# Designing an antibody against redox-active disulfide protein 2

The target is bacterial redox-active disulfide protein 2, or possibly one domain of it: MEIKVLGIGCPNCQALEREVYNALAELGIAASVQKVKELEEITKHGVFVTPALVINGKVKAAGRVPSRAELKRIIQQEATG

The starting antibody Fv, with its heavy and light chains each numbered sequentially: VH: QVQLQQSGPELVRPGASVKMSCKASGYTFTFNSIHWVKQRPGQALEWIGMIYPAKASPTLNQKFRGKATLNVDKSSNTAYMQLSSLTSEDSAVYYCARFDDEHTYWGQGTTLTVSS VL: DIQMTQSPASLSASVGETVTITCRASENDVLNFTWYQQKQGKSPQLLVYNAENLAEGVPSRFSGSGSGTQFSLKINSLQPEDFGGYFCQHLSVGSITFGGGTKLEVK

Backbone model:
Amino acid sequence: MEIKVLGIGCPNCQALEREVYNALAELGIAASVQKVKELEEITKHGVFVTPALVINGKVKAAGRVPSRAELKRIIQQEATG
Amino acid sequence: QVQLQQSGPELVRPGASVKMSCKASGYTFTFNSIHWVKQRPGQALEWIGMIYPAKASPTLNQKFRGKATLNVDKSSNTAYMQLSSLTSEDSAVYYCARFDDEHTYWGQGTTLTVSS
Amino acid sequence: DIQMTQSPASLSASVGETVTITCRASENDVLNFTWYQQKQGKSPQLLVYNAENLAEGVPSRFSGSGSGTQFSLKINSLQPEDFGGYFCQHLSVGSITFGGGTKLEVK
């Protein structure tokens, strides 16, 4: 499972990264987590608002930090695919 | 205390161009995109486009290609929108905005009146 | 090509009533969903972010709900200051779309 956190370094970008690590730990799921700060790469995903969450190449959230419960649901859905 | 302060109202003739501004304060200007939104009287909001200040890299709604041009000046923390070839259909309030979840902020709006 | 359908376009209600406004998206691809209040001649004001979270200072009589393609804003026990305009915002990959708006008027 590949997870990308897209963002230029704003407080919500840092919060999303922390919440992703916490959700993975609670689920016991191994995943690679990558921060993407390059604007050219961010805009290639069609993202107009940051932070954004990308799992296995699919954008799952943008412009917000999902709740812990929502993050776990999103991650579990992509893990069982 | 994030603020988006827009330039004052404009009264212009058909066929002219206008440039309006949006000065940002209270946050790191390069961290967030700036969006522009059109609202004609009594009508819904319409997204014009956005720009990431860090690269001055705009994306426009296709309906506004050739009509709107977006720029930034990082030294003054100011975003600009230019509208060209003005017609009465361009008469509207124009907002700049930052769409960050619980921290969403709107400018006060710039009224443009295009009148013969 | 994403479309937002907001209903009703206009609504008359009395103080103390409960009302519900809905937005439906044409596609199930919502990344972020927001409700705004807009008084005549004013900029939009954030009410609900992330579909269900009240913005700071918004009274608890407001609530947002929904997922997928259907989202609702509910206002319990209307107060005089609640009359005005309401609209939704839908963010997806490559697009930002606003609902057509609801004018909430006193009966």

All structures here are computed, and the effects of mutations are judged from the predicted interface, not measured.

## Loops facing the target's Cys10, Phe48 and Arg64

What happens when the starting design takes heavy Phe31→Tyr / heavy Ser57→Lys / light Asp29→Ile?

The combination is predicted to be very harmful. In the starting design, heavy Phe31 rests against the target's Gly9 and Cys10, while the other two positions make no steady contact. The variant cannot be placed on the target with confidence, so there are no new contacts to explain the result or single out a mutation. The starting design stays.

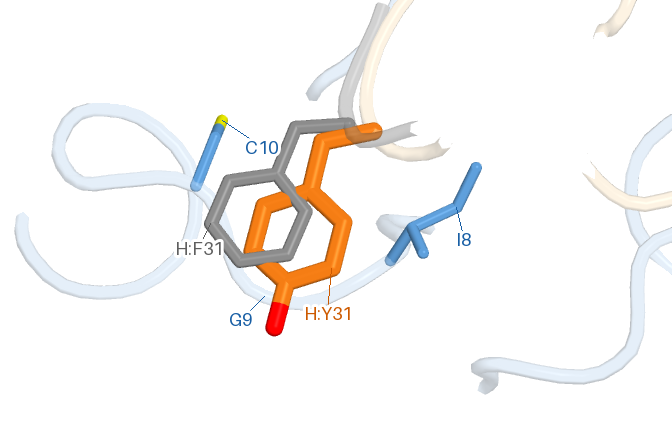
Heavy Phe31→Tyr is laid onto the earlier design's pose beside target Ile8, Gly9 and Cys10, with the old side chain gray, the new one orange and the target's residues blue. In every panel, a dashed line is a polar contact in that particular model; the text goes by what most predictions agree on, which may be fewer bonds.

How does the design fare with heavy Asp101→Leu / light Asn50→Tyr / light Val93→His?

This trial is also predicted to be very harmful, and is set aside. Heavy Asp101 and light Asn50 originally flank the target's Arg64, with light Asn50 hydrogen-bonding to it, and light Val93 touches target Gly46 and Val59. Replacing two small polar neighbours of an arginine with bulkier, greasier ones may be costly, but with no reliable model of the complex this is only a guess.

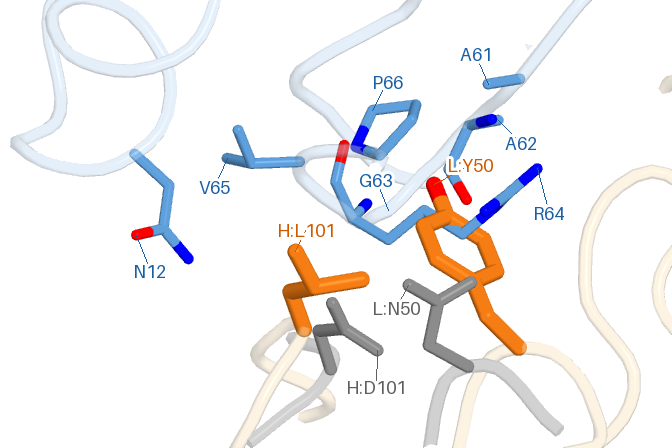
Heavy Asp101→Leu / light Asn50→Tyr are laid onto the earlier design's pose near target Gly63, Arg64 and Val65.

What about heavy Phe31→Tyr / heavy Ser33→Asn / light Gly94→Ala?

Again the mutations are predicted to be very harmful, and none is kept. Heavy Ser33 had been hydrogen-bonding to the backbone of target Phe48, and the backbone of light Gly94 to that of target Gly46. The variant's placement is too uncertain to show what becomes of these bonds. It shares heavy Phe31→Tyr with the first trial, which casts suspicion on that mutation without isolating it.

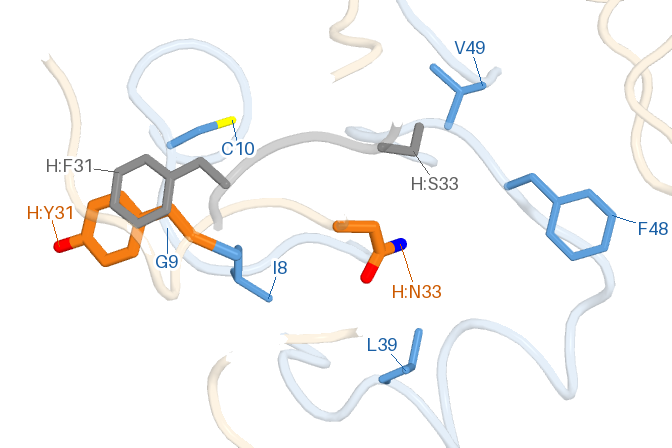
Heavy Phe31→Tyr / heavy Ser33→Asn are shown with target Gly9, Cys10 and Phe48.

## Heavy position 100 and the target's Asn12

What does heavy Asp100→Tyr do on its own?

It is predicted to be very helpful. The aspartate in CDR-H3 only grazes target Thr50 and Gly63, whereas the tyrosine lies against target Cys10 and Asn12 and hydrogen-bonds to the Asn12 backbone. Heavy Tyr52 also picks up a contact with target Phe48. The gain probably comes from a long side chain that offers both a ring for packing and a polar tip. This becomes the best design so far.

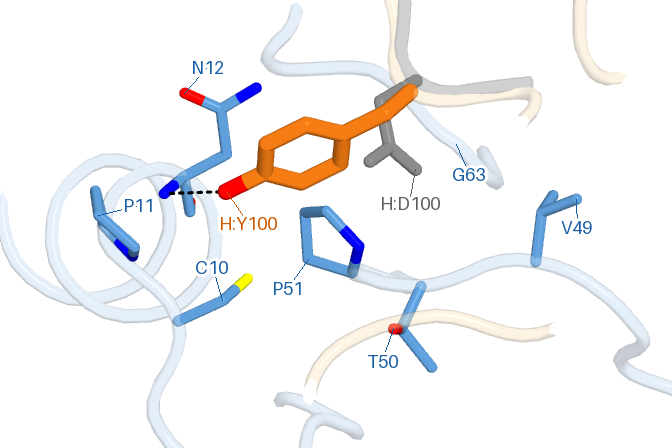
Heavy Asp100→Tyr is shown among target Cys10, Asn12, Thr50 and Gly63.

What follows if that position changes again, with heavy Tyr100→Asn?

The mutation is predicted to be plainly harmful. Asparagine makes a hydrogen bond to target Asn12 but loses the ring's packing against Cys10 and Asn12. Nearby, heavy Phe31 trades its contact with target Pro11 for one with Ile8. A hydrogen bond alone seems insufficient here, which fits the weaker showing of the similarly small aspartate. The tyrosine stays.

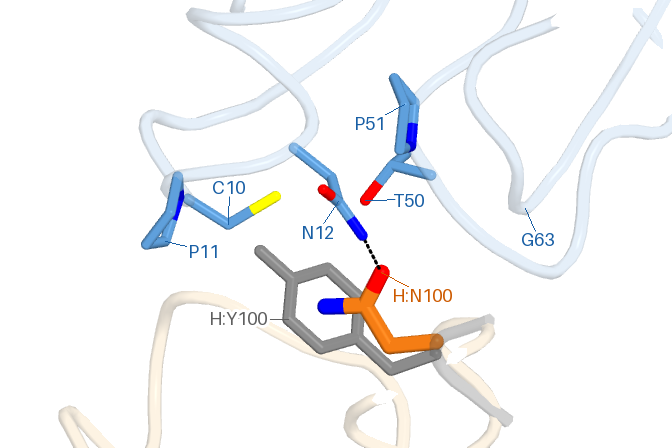
Heavy Tyr100→Asn is shown with target Cys10, Pro11 and Asn12.

## Around the target's Gly46 to Thr50 loop

How does heavy Met50→Val affect the best design so far?

The prediction is that it is very harmful. Both residues touch target Phe48, so the contacts alone do not explain the drop. That ring is also surrounded by heavy His35, Trp47 and Thr59 and light Ile96, and a long, flexible methionine may complete the pocket better than a short, branched valine. Methionine is retained.

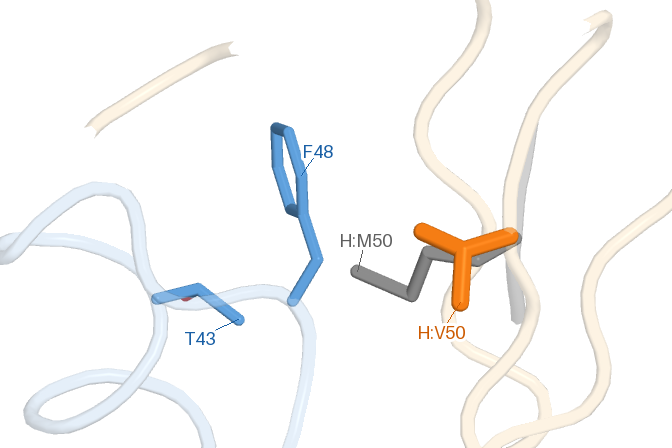
Heavy Met50→Val is shown beside target Thr43 and Phe48.

What is the effect of light Gly94→Asn?

This one is predicted to be harmless, with no real gain either. The hydrogen bond to target Gly46 runs between backbones and survives the added side chain. Elsewhere, light Asn50 gains a bond to the backbone of target Val65, while heavy Tyr52 loses touch with target Phe48 and light Leu91 with target Ala62. These shifts may roughly cancel, and the design keeps its glycine.

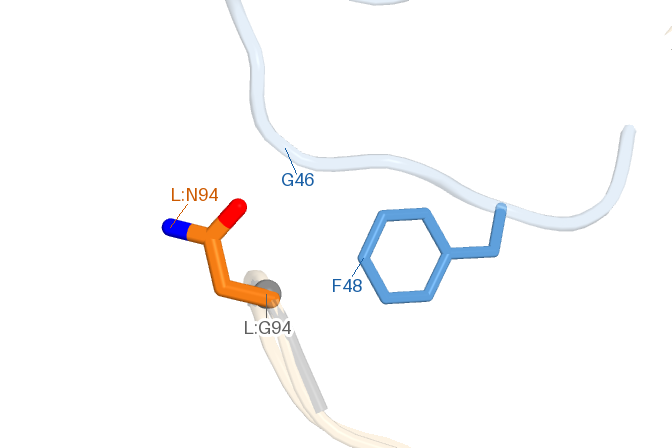
Light Gly94→Asn is shown near target Gly46 and Phe48.

What comes of heavy Tyr52→Phe / light Asn32→Leu / light Ser92→Gly?

Together they are predicted to be plainly helpful. Heavy position 52 gives up its hydrogen bond to the backbone of target Val47, but the ring stays against Leu39, Thr43 and Phe48 and adds Thr50. Light Leu32 only brushes target Ala62, Gly63 and Arg64, where asparagine had bonded to the backbone and leaned on the arginine. Light position 92 hardly meets target Gly46 in either form.

Heavy Tyr100 also shifts, leaving target Cys10 while gaining packing on Pro51 and Gly63 and a hydrogen bond to Asn12. Heavy Lys55 loses a salt bridge to target Glu40, and heavy Phe99 draws back from target Val49. Better seating of the two rings at heavy 52 and 100 may outweigh these losses, though no single mutation can be credited. All three are carried forward.

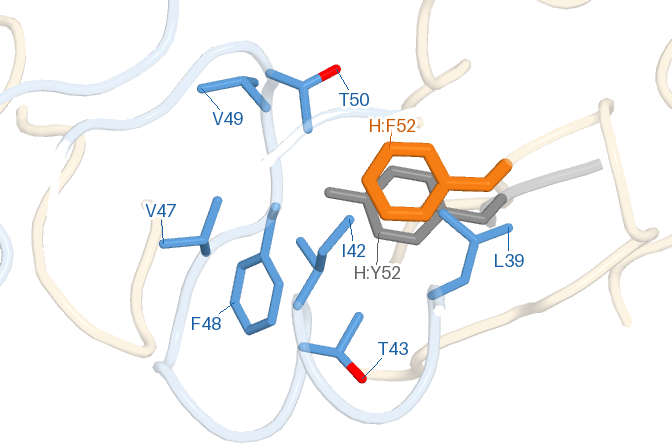
Heavy Tyr52→Phe is shown among target Leu39, Thr43, Val47, Phe48 and Thr50.

Where does heavy Phe99→Trp / light Leu31→Tyr / light Asn50→Asp lead?

The set is predicted to be very harmful and is dropped. Heavy Trp99 remains at the fringe of target Val49, and light Tyr31 touches target Val59 and Ala62 just as leucine did. Light Asp50 forms a salt bridge with target Arg64 but also comes close to the negative charge of target Glu70. Meanwhile, heavy Phe52 loses contact with target Thr43 and Phe48. Repulsion or displacement by the larger rings could be responsible, and a new salt bridge evidently does not guarantee a gain.

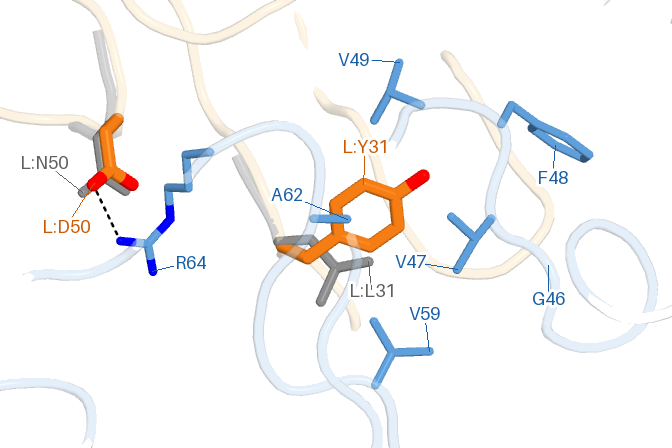
Light Leu31→Tyr / light Asn50→Asp are shown with target Val59, Ala62 and Arg64.

## Polar contacts at the target's Arg64 and Asn12

What happens when the charge is reversed with heavy Asp101→Arg?

Arginine here is predicted to be very harmful. It keeps the backbone hydrogen bond to target Gly63 and still lies against Arg64, so the pattern of contacts is unchanged. The likely cause is electrostatic, since a positive side chain now replaces a negative one beside the target's arginine. Aspartate stays.

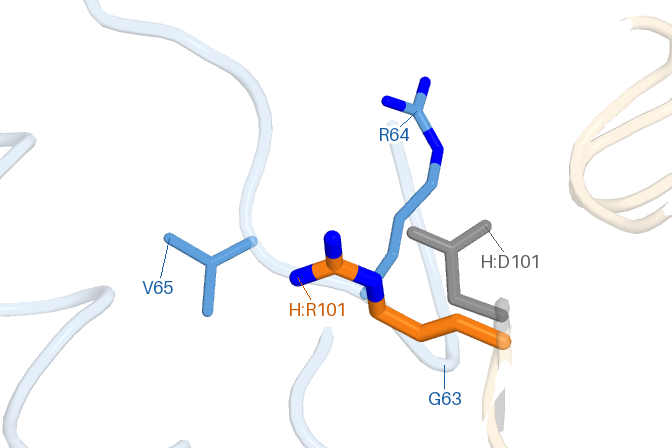
Heavy Asp101→Arg is shown beside target Gly63, Arg64 and Val65.

And what of the neutral heavy Asp101→Gln?

It is predicted to be plainly harmful, though less so than arginine. Glutamine preserves both contacts and even adds a hydrogen bond to the backbone of target Val65. Negative beats neutral and neutral beats positive, which suggests that charge matters more here than an extra bond, although side-chain length could also contribute. The best design so far is unchanged.

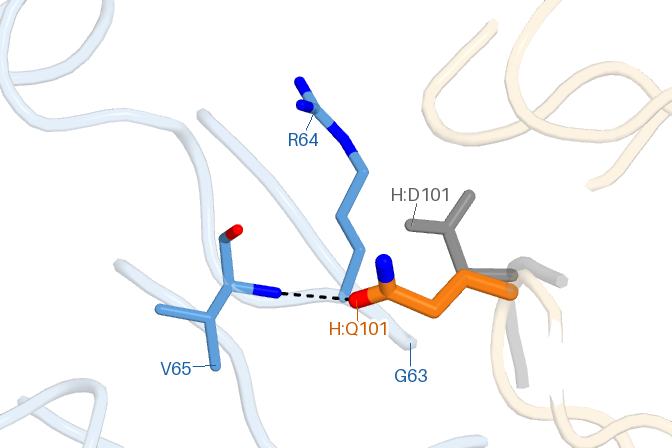
Heavy Asp101→Gln is shown with target Gly63, Arg64 and Val65.

How does heavy Asn32→Tyr turn out?

This mutation is predicted to be plainly helpful. The asparagine in CDR-H1 scarcely touches target Thr50, while the tyrosine hydrogen-bonds to target Asn12, already a partner of heavy Tyr100. Its greater reach probably turns a nearly idle position into a useful one. The variant becomes the best design so far.

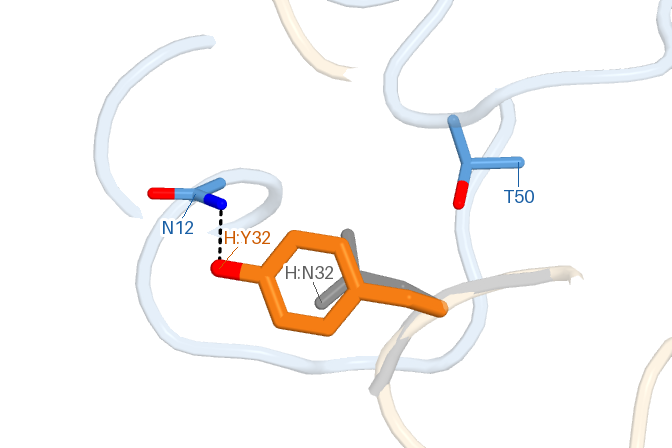
Heavy Asn32→Tyr is shown with target Asn12 and Thr50.

## Packing on the target's Leu39, Thr43 and Val59

What does heavy Phe52→Leu change?

The swap is predicted to be very harmful. Phenylalanine spans target Leu39, Thr43, Phe48 and Thr50, but leucine makes only glancing contact with Leu39. Being hydrophobic is apparently not enough, and this site seems to need the breadth of an aromatic ring. Phenylalanine remains.

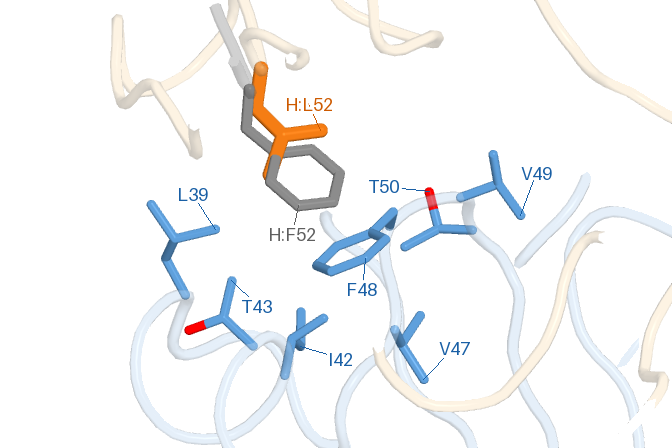
Heavy Phe52→Leu is shown among target Leu39, Thr43, Phe48 and Thr50.

How does CDR-H2 respond to heavy Phe52→Thr / heavy Lys55→His / heavy Thr59→Met?

These mutations are predicted to be very harmful as a group, and are not kept. Heavy Thr52 and His55 both touch target Ile8, abandoning the ring's broad patch and the lysine's contact with target Leu39. Heavy Met59 adds target Thr43 to its contact with Phe48, but heavy Ser33 loses its bond to the Phe48 backbone. Loss of the ring is a plausible cause, given the leucine result, though this trial cannot separate the three.

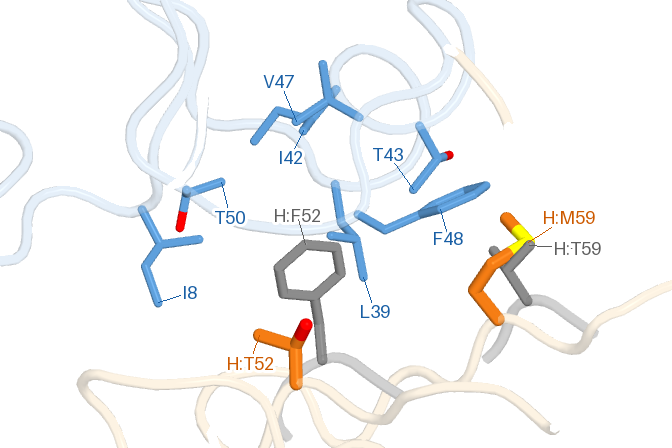
Heavy Phe52→Thr / heavy Thr59→Met are shown with target Ile8, Leu39, Thr43 and Phe48.

What results from heavy Phe31→Val / light Leu31→Phe / light Gly94→Gln?

The trio is predicted to be very harmful and is left behind. Heavy Val31 holds target Cys10 but loses Pro11, and light Phe31 holds target Val59 but loses Ala62. Light Gln94 keeps the backbone bond to target Gly46 and adds packing there. Since asparagine was tolerated at light 94, the thinner packing at the other two positions is a reasonable but unproven explanation.

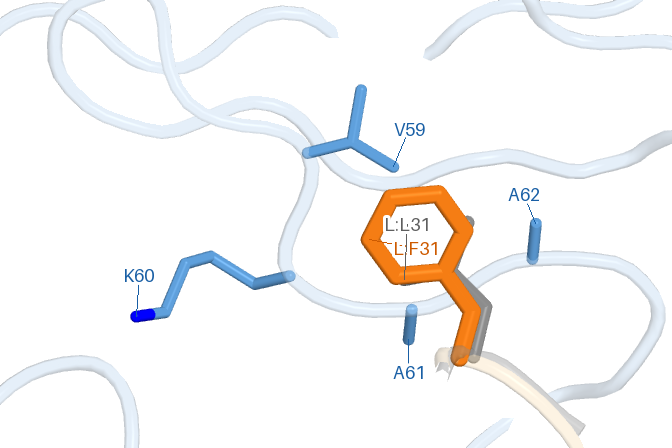
Light Leu31→Phe is shown beside target Val59, Lys60, Ala61 and Ala62.

## The interface as a whole

Which design is best overall?

It carries heavy Asn32→Tyr / heavy Tyr52→Phe / heavy Asp100→Tyr / light Asn32→Leu / light Ser92→Gly. Its interface is modelled with confidence and is predicted to be far better than the starting one.

Its sequence is: VH: QVQLQQSGPELVRPGASVKMSCKASGYTFTFYSIHWVKQRPGQALEWIGMIFPAKASPTLNQKFRGKATLNVDKSSNTAYMQLSSLTSEDSAVYYCARFYDEHTYWGQGTTLTVSS VL: DIQMTQSPASLSASVGETVTITCRASENDVLLFTWYQQKQGKSPQLLVYNAENLAEGVPSRFSGSGSGTQFSLKINSLQPEDFGGYFCQHLGVGSITFGGGTKLEVK

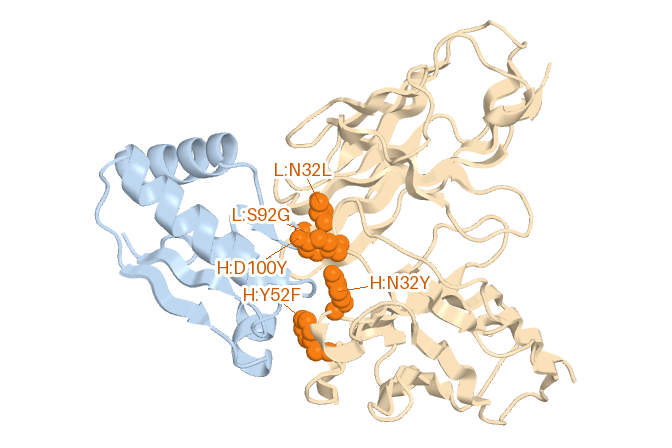
The final complex is shown with the target pale blue, the binder pale orange and the side chains that differ from the start as orange spheres.

What does this target want from a binder?

The predictions favor a snug pocket around target Phe48, formed by heavy His35, Trp47, Met50, Phe52 and Thr59 and light Ile96, with heavy Ser33 and His35 bonding to the Phe48 backbone. Heavy 52 does best with an aromatic ring that also covers target Leu39 and Thr43. Tyrosines at heavy 32 and 100 supply the reach to bond with target Asn12, and heavy 101 does best with a negative aspartate beside target Arg64. Light 94 contributes through its backbone and accepts glycine or asparagine.

The predictions argue against valine at heavy 50, smaller nonaromatic residues at heavy 52, short polar ones at heavy 100, and arginine or glutamine at heavy 101. More tentatively, because they were changed only in combinations, they favor keeping heavy Phe31 against target Cys10 and Pro11, light Leu31 against target Val59 and Ala62, and a neutral light Asn50 near target Arg64 and Glu70.